Side-chain swaps in a nanobody designed against an Rha family regulator

The target was an Rha family transcriptional regulator from Enterobacteriaceae, or possibly one domain of it.

Target sequence: MKKLIKLVNGVPVVSTEVIATEFGRRHDNVMQNIRSLISSGHLGALDFKDSSYTSKQNKEIACYELTERGFLIAMPFIGGDRG

Starting nanobody, numbered sequentially along the chain: DVQLVESGGGLVQAGGSLGLSCAASGTISGLYAMGWYRQAPGKQREMVATSLDDGSILYADSAKGRFTISRDNAKNTVYLQMNSLKPEDTAVYYCNYLGLIRSLELKEYWGQGTQVTVSS

Modelled complex:
Amino acid sequence: MKKLIKLVNGVPVVSTEVIATEFGRRHDNVMQNIRSLISSGHLGALDFKDSSYTSKQNKEIACYELTERGFLIAMPFIGGDRG
Amino acid sequence: DVQLVESGGGLVQAGGSLGLSCAASGTISGLYAMGWYRQAPGKQREMVATSLDDGSILYADSAKGRFTISRDNAKNTVYLQMNSLKPEDTAVYYCNYLGLIRSLELKEYWGQGTQVTVSS
Repeated sequence: MKKLIKLVNGVPVVSTEVIATEFGRRHDNVMQNIRSLISSGHLGALDFKDSSYTSKQNKEIACYELTERGFLIAMPFIGGDRG
Repeated sequence: DVQLVESGGGLVQAGGSLGLSCAASGTISGLYAMGWYRQAPGKQREMVATSLDDGSILYADSAKGRFTISRDNAKNTVYLQMNSLKPEDTAVYYCNYLGLIRSLELKEYWGQGTQVTVSS
């Protein structure tokens, strides 16, 4: 069981960076999965938001913030090593 | 906690059909997915079909067009209708429950598995 939440403007979201860290995946592989789910229509416009974070090298790295529903849609496709 | 009771499975000839069901009981989240994964000998477990509580449906490419997932919300039960079965579909099929509770805590439960064998 893992706590993955943060609140952005009172809305619970999970970033792709957090998903990558917590489930032992490279962030760019998680991003590819999410982009594929968006392209296929599995993730709709209300399920995710474009975002970014600052790397340790002070570079802005693109990511997504997923709503609870967006996260629930994504997990079946991401996670072979979640158990 | 959630308990999953699977039923169905068995031996069928190629081209045949088989239905699986999985009922969830216990403390059901307000936001959850239920679905089916399968694992053939020597292979990794893979998703087959998933139904979210809101009726959204996800299929693996290998299942599209042949398998149909459906749900009875009153019974918290999901069904997998498998048509045009091939020997490659031979695997243990597992029911899965994936739920989110307060603070985005992820809870996951697995059924014990049911064998599906497709003979040529």

All structures and binding outcomes described here came from computational prediction, and none was measured.

1. The swap S56R, in CDR2 of the nanobody, was predicted to leave binding about level with the parent sequence, at this point the starting design. The serine had hydrogen-bonded to target R69. The arginine instead reached the target's H42 backbone with a hydrogen bond, formed a salt bridge with D47 and lay against I73, while nanobody D53 gained a salt bridge to target R69. However, the new positive charge also sat near R69, and repulsion may have offset the gains. The parent sequence was kept.

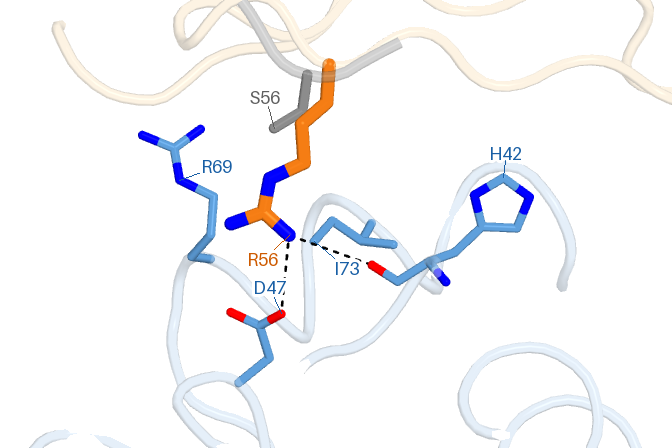
S56R near target H42, D47, R69 and I73, with the old side chain in gray, the new one in orange and target residues in blue. Here and below, any dashes link polar atoms that lie close in one sampled model; some don't hold up in repeat predictions, and the text doesn't count them.

2. Combining L31Y in CDR1 with D54L in CDR2 was predicted to diminish binding sharply. In the parent sequence, L31 rested against target E68 and L72, and D54 formed a salt bridge with target R69. The mutant could not be placed reliably on the target. A bulky ring and a lost charge were both plausible causes, but they could not be separated, and neither swap was kept.

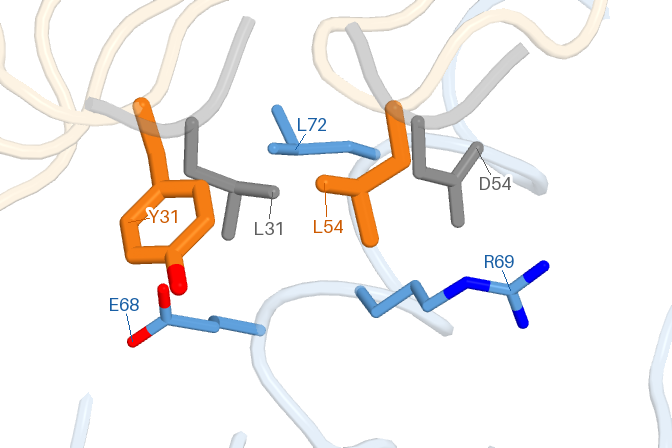
L31Y and D54L, shown with target E68, R69 and L72.

3. A mutant carrying A33V in CDR1 and L98I in CDR3 showed a large drop in predicted binding. A33 had made no consistent contact, whereas L98 had touched target L72 and M75. Both replacements branch close to the backbone, which can hinder a snug fit, but with no dependable model of the complex the fault could not be assigned. Both were discarded.

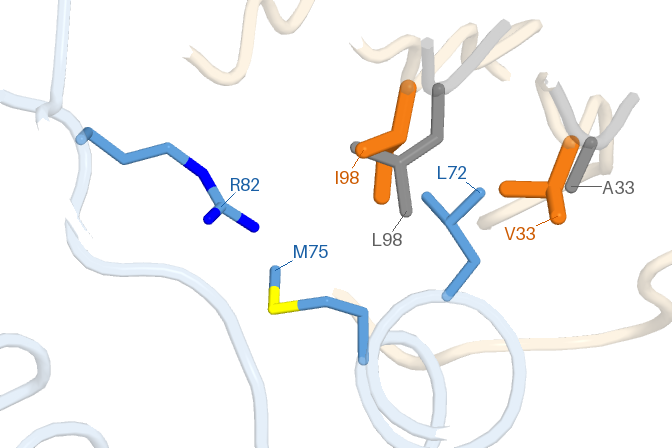
L98I and A33V, shown with target L72, M75 and R82.

4. Together, L31I and the CDR3 swap S103E were predicted to diminish binding. The isoleucine kept the leucine's contacts with target E68 and L72. S103 had only grazed target K3 and I5, and the glutamate settled against I5. These contacts gave no clear reason for the decline, although a charge beside a nonpolar side chain or the altered branching at 31 could have contributed. The parent sequence stayed in place.

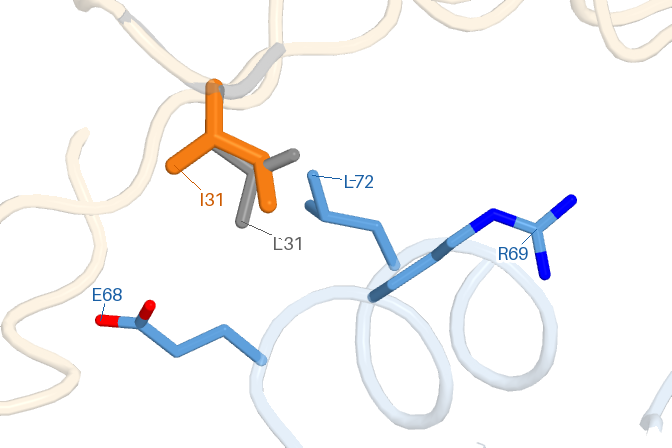
L31I beside target E68, R69 and L72.

5. Predicted binding was essentially unchanged by I57T in CDR2. The isoleucine had merely brushed target H42, and the threonine made no lasting contact. This position apparently contributed little to the interface, so a smaller, more polar residue was tolerated. The swap was not carried forward.

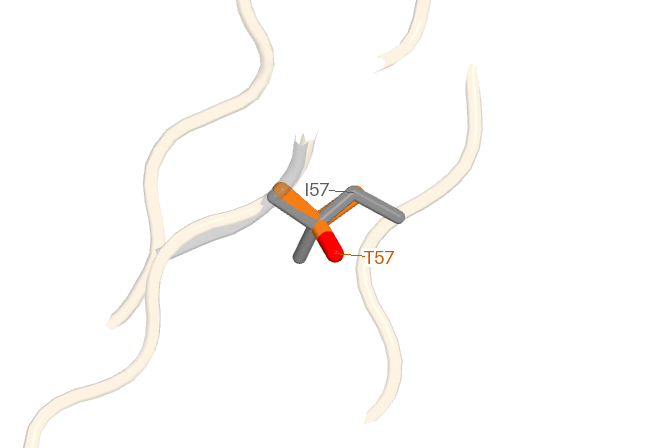
I57T, with no target residue near enough to be drawn.

6. The CDR3 swap E105Y was predicted to diminish binding. The glutamate had touched target M1, and the tyrosine spread across M1, K2 and K3. Nearby, nanobody S103 gained a hydrogen bond to target E68, but nanobody L104 lost its contact with target I5. Extra contact with a chain end, which is often mobile, may have been poor compensation for that hydrophobic packing. E105 was retained.

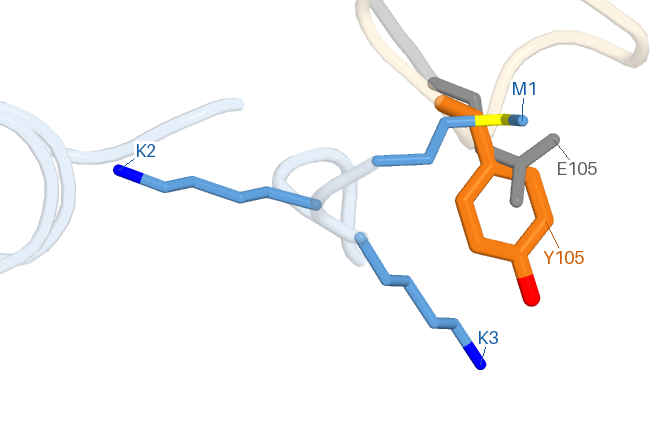
E105Y beside target M1, K2 and K3.

7. With L52K in CDR2 and L106M in CDR3, predicted binding fell steeply. Both leucines had occupied nonpolar sites, L52 against target I73 and L106 against target F23 and F71. No trustworthy bound arrangement emerged for the mutant. Lysine brought a charge to a hydrophobic contact and was the more drastic change chemically, but the methionine could not be ruled out. Neither swap was adopted.

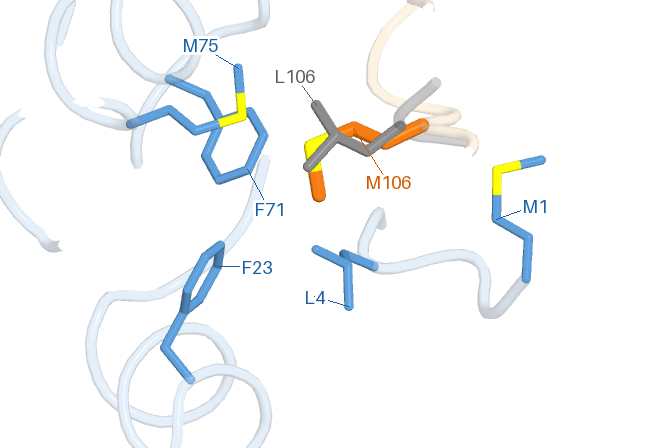
L106M among target M1, L4, F23, F71 and M75.

8. Pairing A33L with the CDR2 swap L58I was predicted to boost binding. Where alanine had made no steady contact, L33 reached target L72 and P76. I58 kept the old leucine's contacts with target H42 and F77, though not with I73. Other nanobody leucines also gained partners on the target: L52 met R69, L104 met F71 and L106 met M75. Filling unused space beside the target's helical surface was a plausible explanation, although neither swap was tested alone. This mutant became the parent sequence.

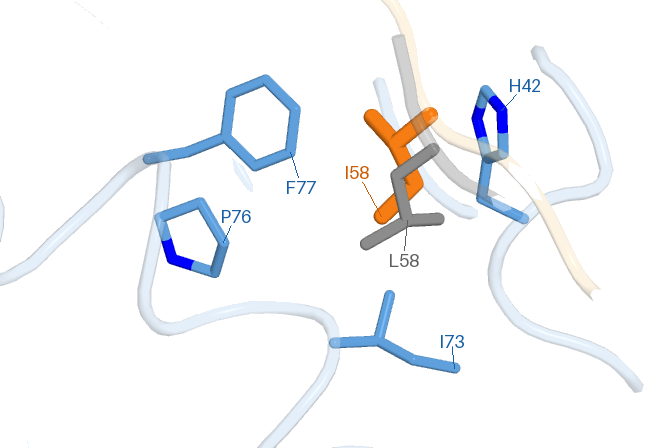
L58I beside target H42, I73, P76 and F77.

9. In the new parent sequence, S56L made no appreciable difference to predicted binding. The serine's hydrogen bond to target R69 gave way to leucine contacts with target H42 and I73. Since arginine had also been neutral here, the position seemed able to trade one kind of interaction for another at little cost. S56 was kept.

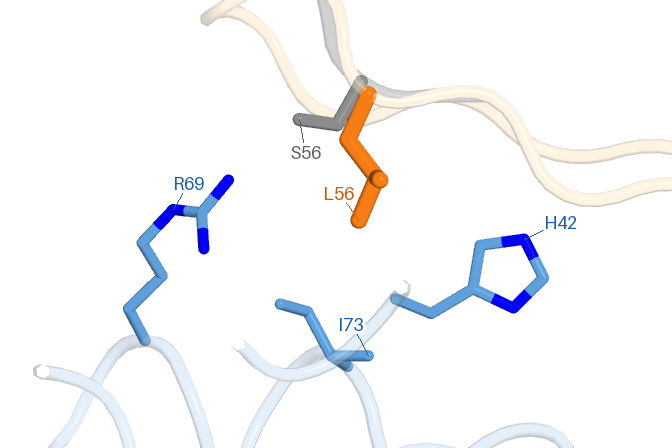
S56L near target H42, R69 and I73.

10. L33W was predicted to diminish binding greatly. Like the leucine, the tryptophan lay against target L72 and P76, and it added a hydrogen bond to the L72 backbone, so the contacts alone did not explain the loss. One possibility was that a site with room for more than alanine could accept a large, rigid ring only under strain. The parent sequence kept L33.

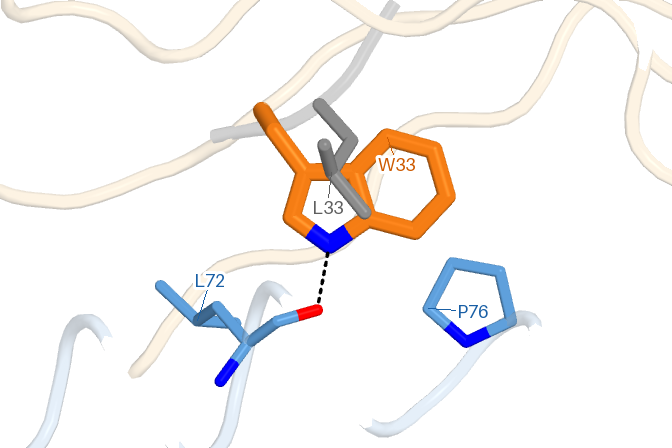
L33W against target L72 and P76.

11. A large loss of predicted binding followed L98F. The leucine had fitted against target L72 and M75, whereas the phenylalanine scarcely reached L72. The disturbance spread along CDR3, with L104 losing target V14 and F71, and L106 also losing F71. The ring was hydrophobic enough, but its shape probably prevented the loop from seating as before. The swap was dropped.

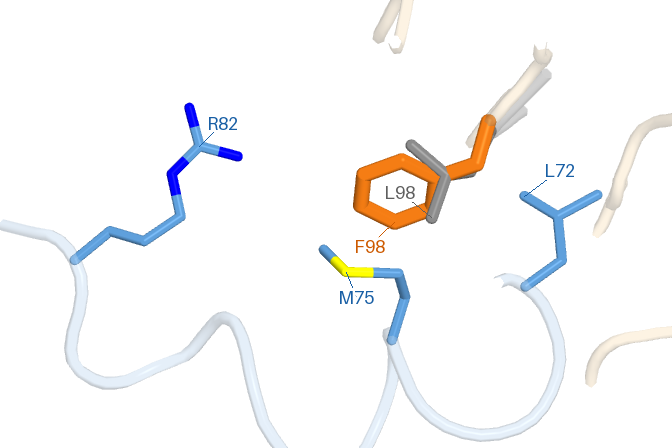
L98F near target L72, M75 and R82.

12. The mutant with I58F and L98I was predicted to diminish binding. F58 added target I73 to the existing H42 and F77 contacts, I98 still touched target L72 and M75, and nanobody M47 and T50 both gained contact with target P76. In CDR3, however, L100 lost target F71, and L104 lost both V14 and F71. Gains around CDR2 apparently failed to make up for a looser CDR3, though the responsibility of each swap was unclear. Neither was kept.

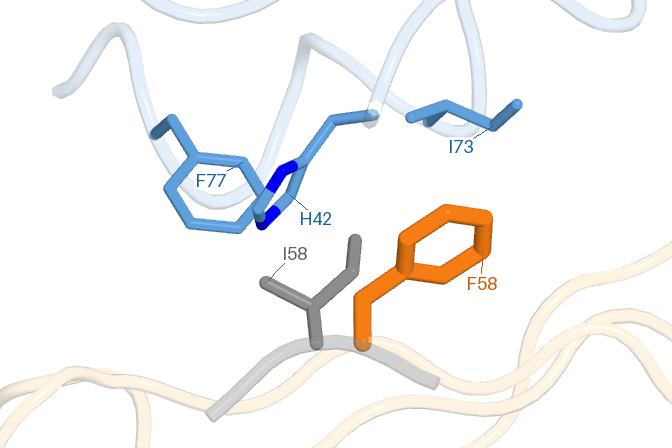
I58F beside target H42, I73 and F77.

13. Introducing L31Y with L98V was predicted to diminish binding severely. In this parent sequence, L31 touched target E68, R69 and L72, while L98 touched L72 and M75. The mutant gave no reliable complex. One swap enlarged and the other shortened a leucine bearing on target L72, so either could have spoiled the fit there. The parent sequence was unchanged.

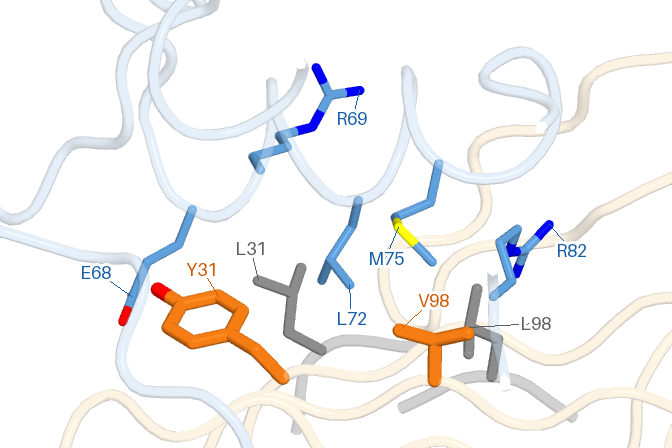
L31Y and L98V, shown with target E68, R69, L72, M75 and R82.

14. On its own, L98I was predicted to diminish binding. The isoleucine held on to target L72 but lost the leucine's contact with M75, and a new contact between nanobody W110 and target G83 did not compensate. Because the two side chains are isomers, the result pointed to shape as the important property. It also suggested that this swap had contributed to the declines in mutants 3 and 12. L98 was retained.

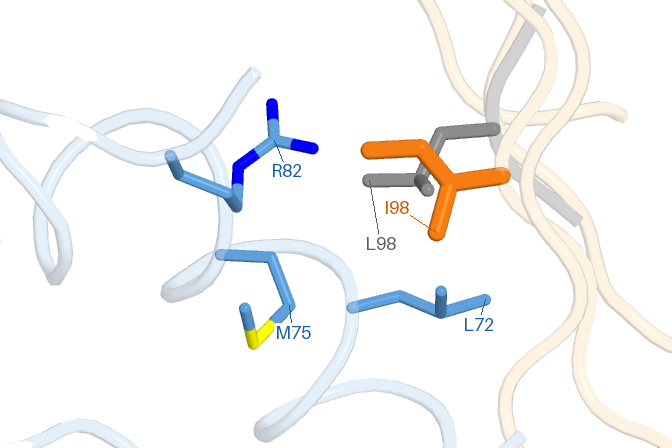
L98I near target L72, M75 and R82.

15. Predicted binding dropped sharply with L31E. The leucine had lain against target E68, R69 and L72. The glutamate still touched R69, but it lost L72 and placed its negative charge close to that of E68. Nanobody L52 also came away from target L72. Charge repulsion and lost hydrophobic contact probably acted together, and the swap was discarded.

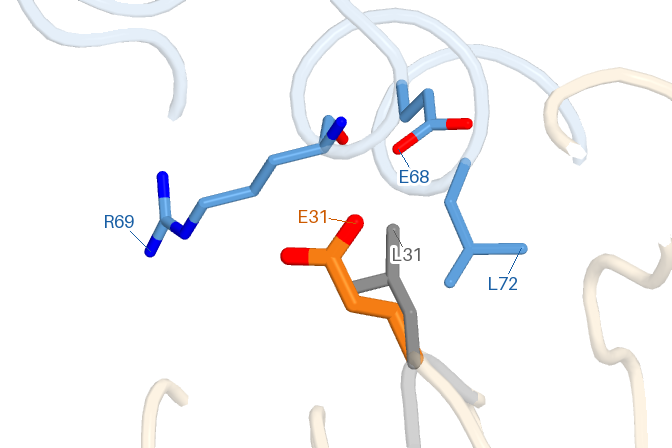
L31E near target E68, R69 and L72.

16. L31W was predicted to diminish binding by a wide margin. Of the leucine's partners on the target, the tryptophan kept only R69, losing E68 and L72. As this side chain was uncharged, repulsion could not account for every loss at position 31. The site seemed to need a compact nonpolar residue able to settle against L72, which was also consistent with the poor predictions for both L31Y mutants. The leucine stayed.

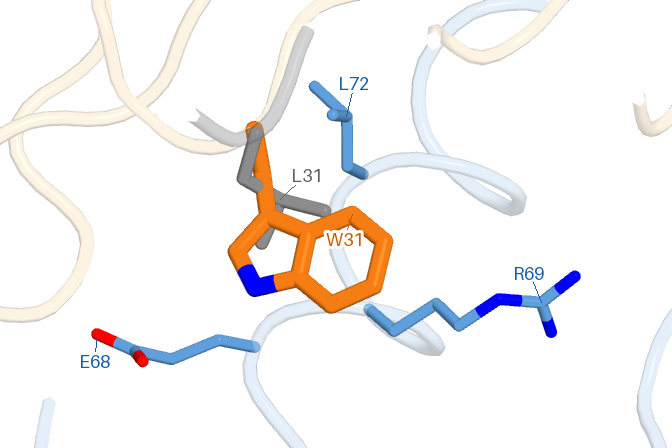
L31W near target E68, R69 and L72.

17. The swap D54N was predicted to diminish binding strongly. The aspartate had formed a salt bridge with target R69, which the similarly sized but neutral asparagine only skimmed. Neighbors in CDR2 suffered too: S56 lost its hydrogen bond to R69, and L52 lost contact with target R69 and L72. The charge pair appeared to hold this loop against the target, and its removal may also have mattered in mutant 2. D54 was kept.

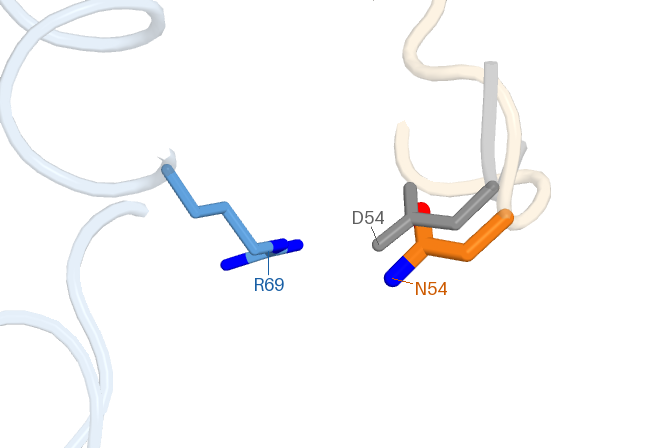
D54N beside target R69.

18. When L31E was combined with the CDR3 swap E108D, predicted binding was greatly diminished. E31 again sat near the like charge of target E68, without the leucine's packing. The shorter D108 preserved both the contact and the salt bridge with target R82, and nanobody N96 gained a hydrogen bond to that arginine, but nanobody L104 lost target V14 and F71. Since L31E alone had caused a large drop, the mutant revealed little about E108D. Neither swap was adopted.

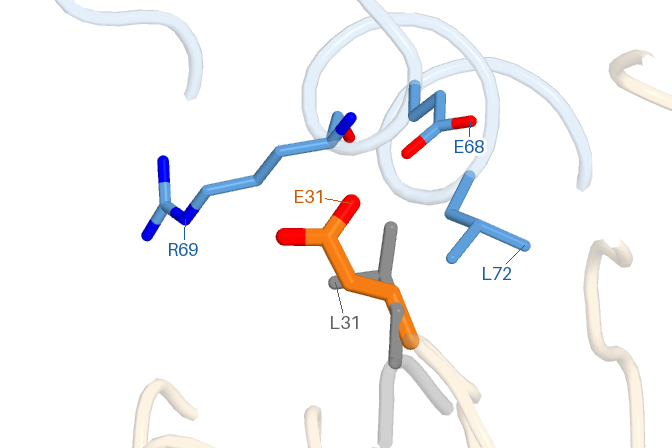
L31E shown with target E68, R69 and L72.

19. S103L was predicted to boost binding. The serine had made only glancing contact with target K3 and I5. The leucine nestled among target I5, the strand residues P12, V13 and V14, and the helix residues E68 and F71, while nanobody L104 gained contact with target E22. It appeared to fill a largely hydrophobic pocket that serine had left vacant and that the glutamate in mutant 4 would have suited poorly. The swap was carried forward.

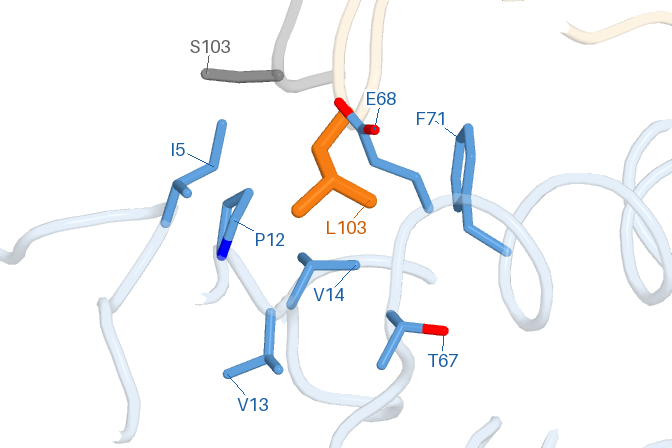
S103L among target I5, P12, V13, V14, T67, E68 and F71.

The best design overall carried A33L, L58I and S103L. It had a confidently modelled interface and was predicted to bind far better than the starting nanobody.

Final sequence: DVQLVESGGGLVQAGGSLGLSCAASGTISGLYLMGWYRQAPGKQREMVATSLDDGSIIYADSAKGRFTISRDNAKNTVYLQMNSLKPEDTAVYYCNYLGLIRLLELKEYWGQGTQVTVSS

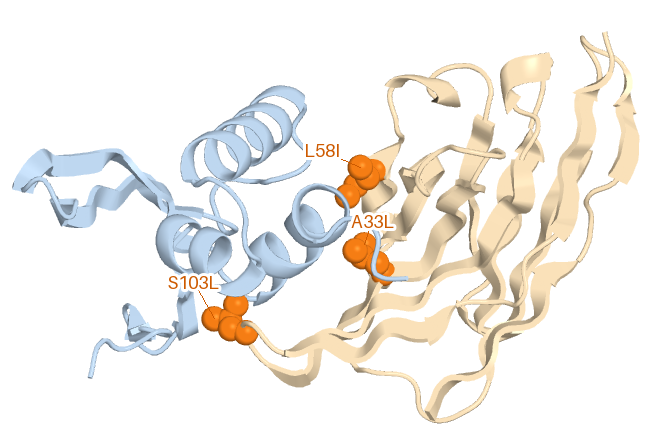
The final complex, with the target in pale blue, the nanobody in pale orange and the side chains that differ from the start as orange spheres.

The predictions favored a binder that covered the target's nonpolar helical surface, from F71 to F77, with medium-sized aliphatic side chains. Nanobody L31, L33 and L98 converged on target L72, with L33 extending to P76 and L98 to M75. L52, I58 and framework M47 covered target I73 and F77 between them. In CDR3, L100, L103, L104 and L106 gathered around target F71, and L103 also filled the pocket toward I5 and V14.

Negative charge was favored opposite the target's arginines. The clearest case was nanobody D54 with target R69, while the salt bridge from E108 to target R82 persisted but was never tested by removing the charge. Nanobody positions 56 and 57 tolerated the swaps tried.

The predictions argued against aromatic side chains at nanobody positions 31, 33 and 98, against negative charge at 31 beside target E68, and against neutralizing D54. They also disfavored tyrosine at 105 and even isoleucine at 98. Added contacts did not ensure better predicted binding, and the target appeared to reward side chains that filled vacant nonpolar space while leaving the neighboring leucines seated.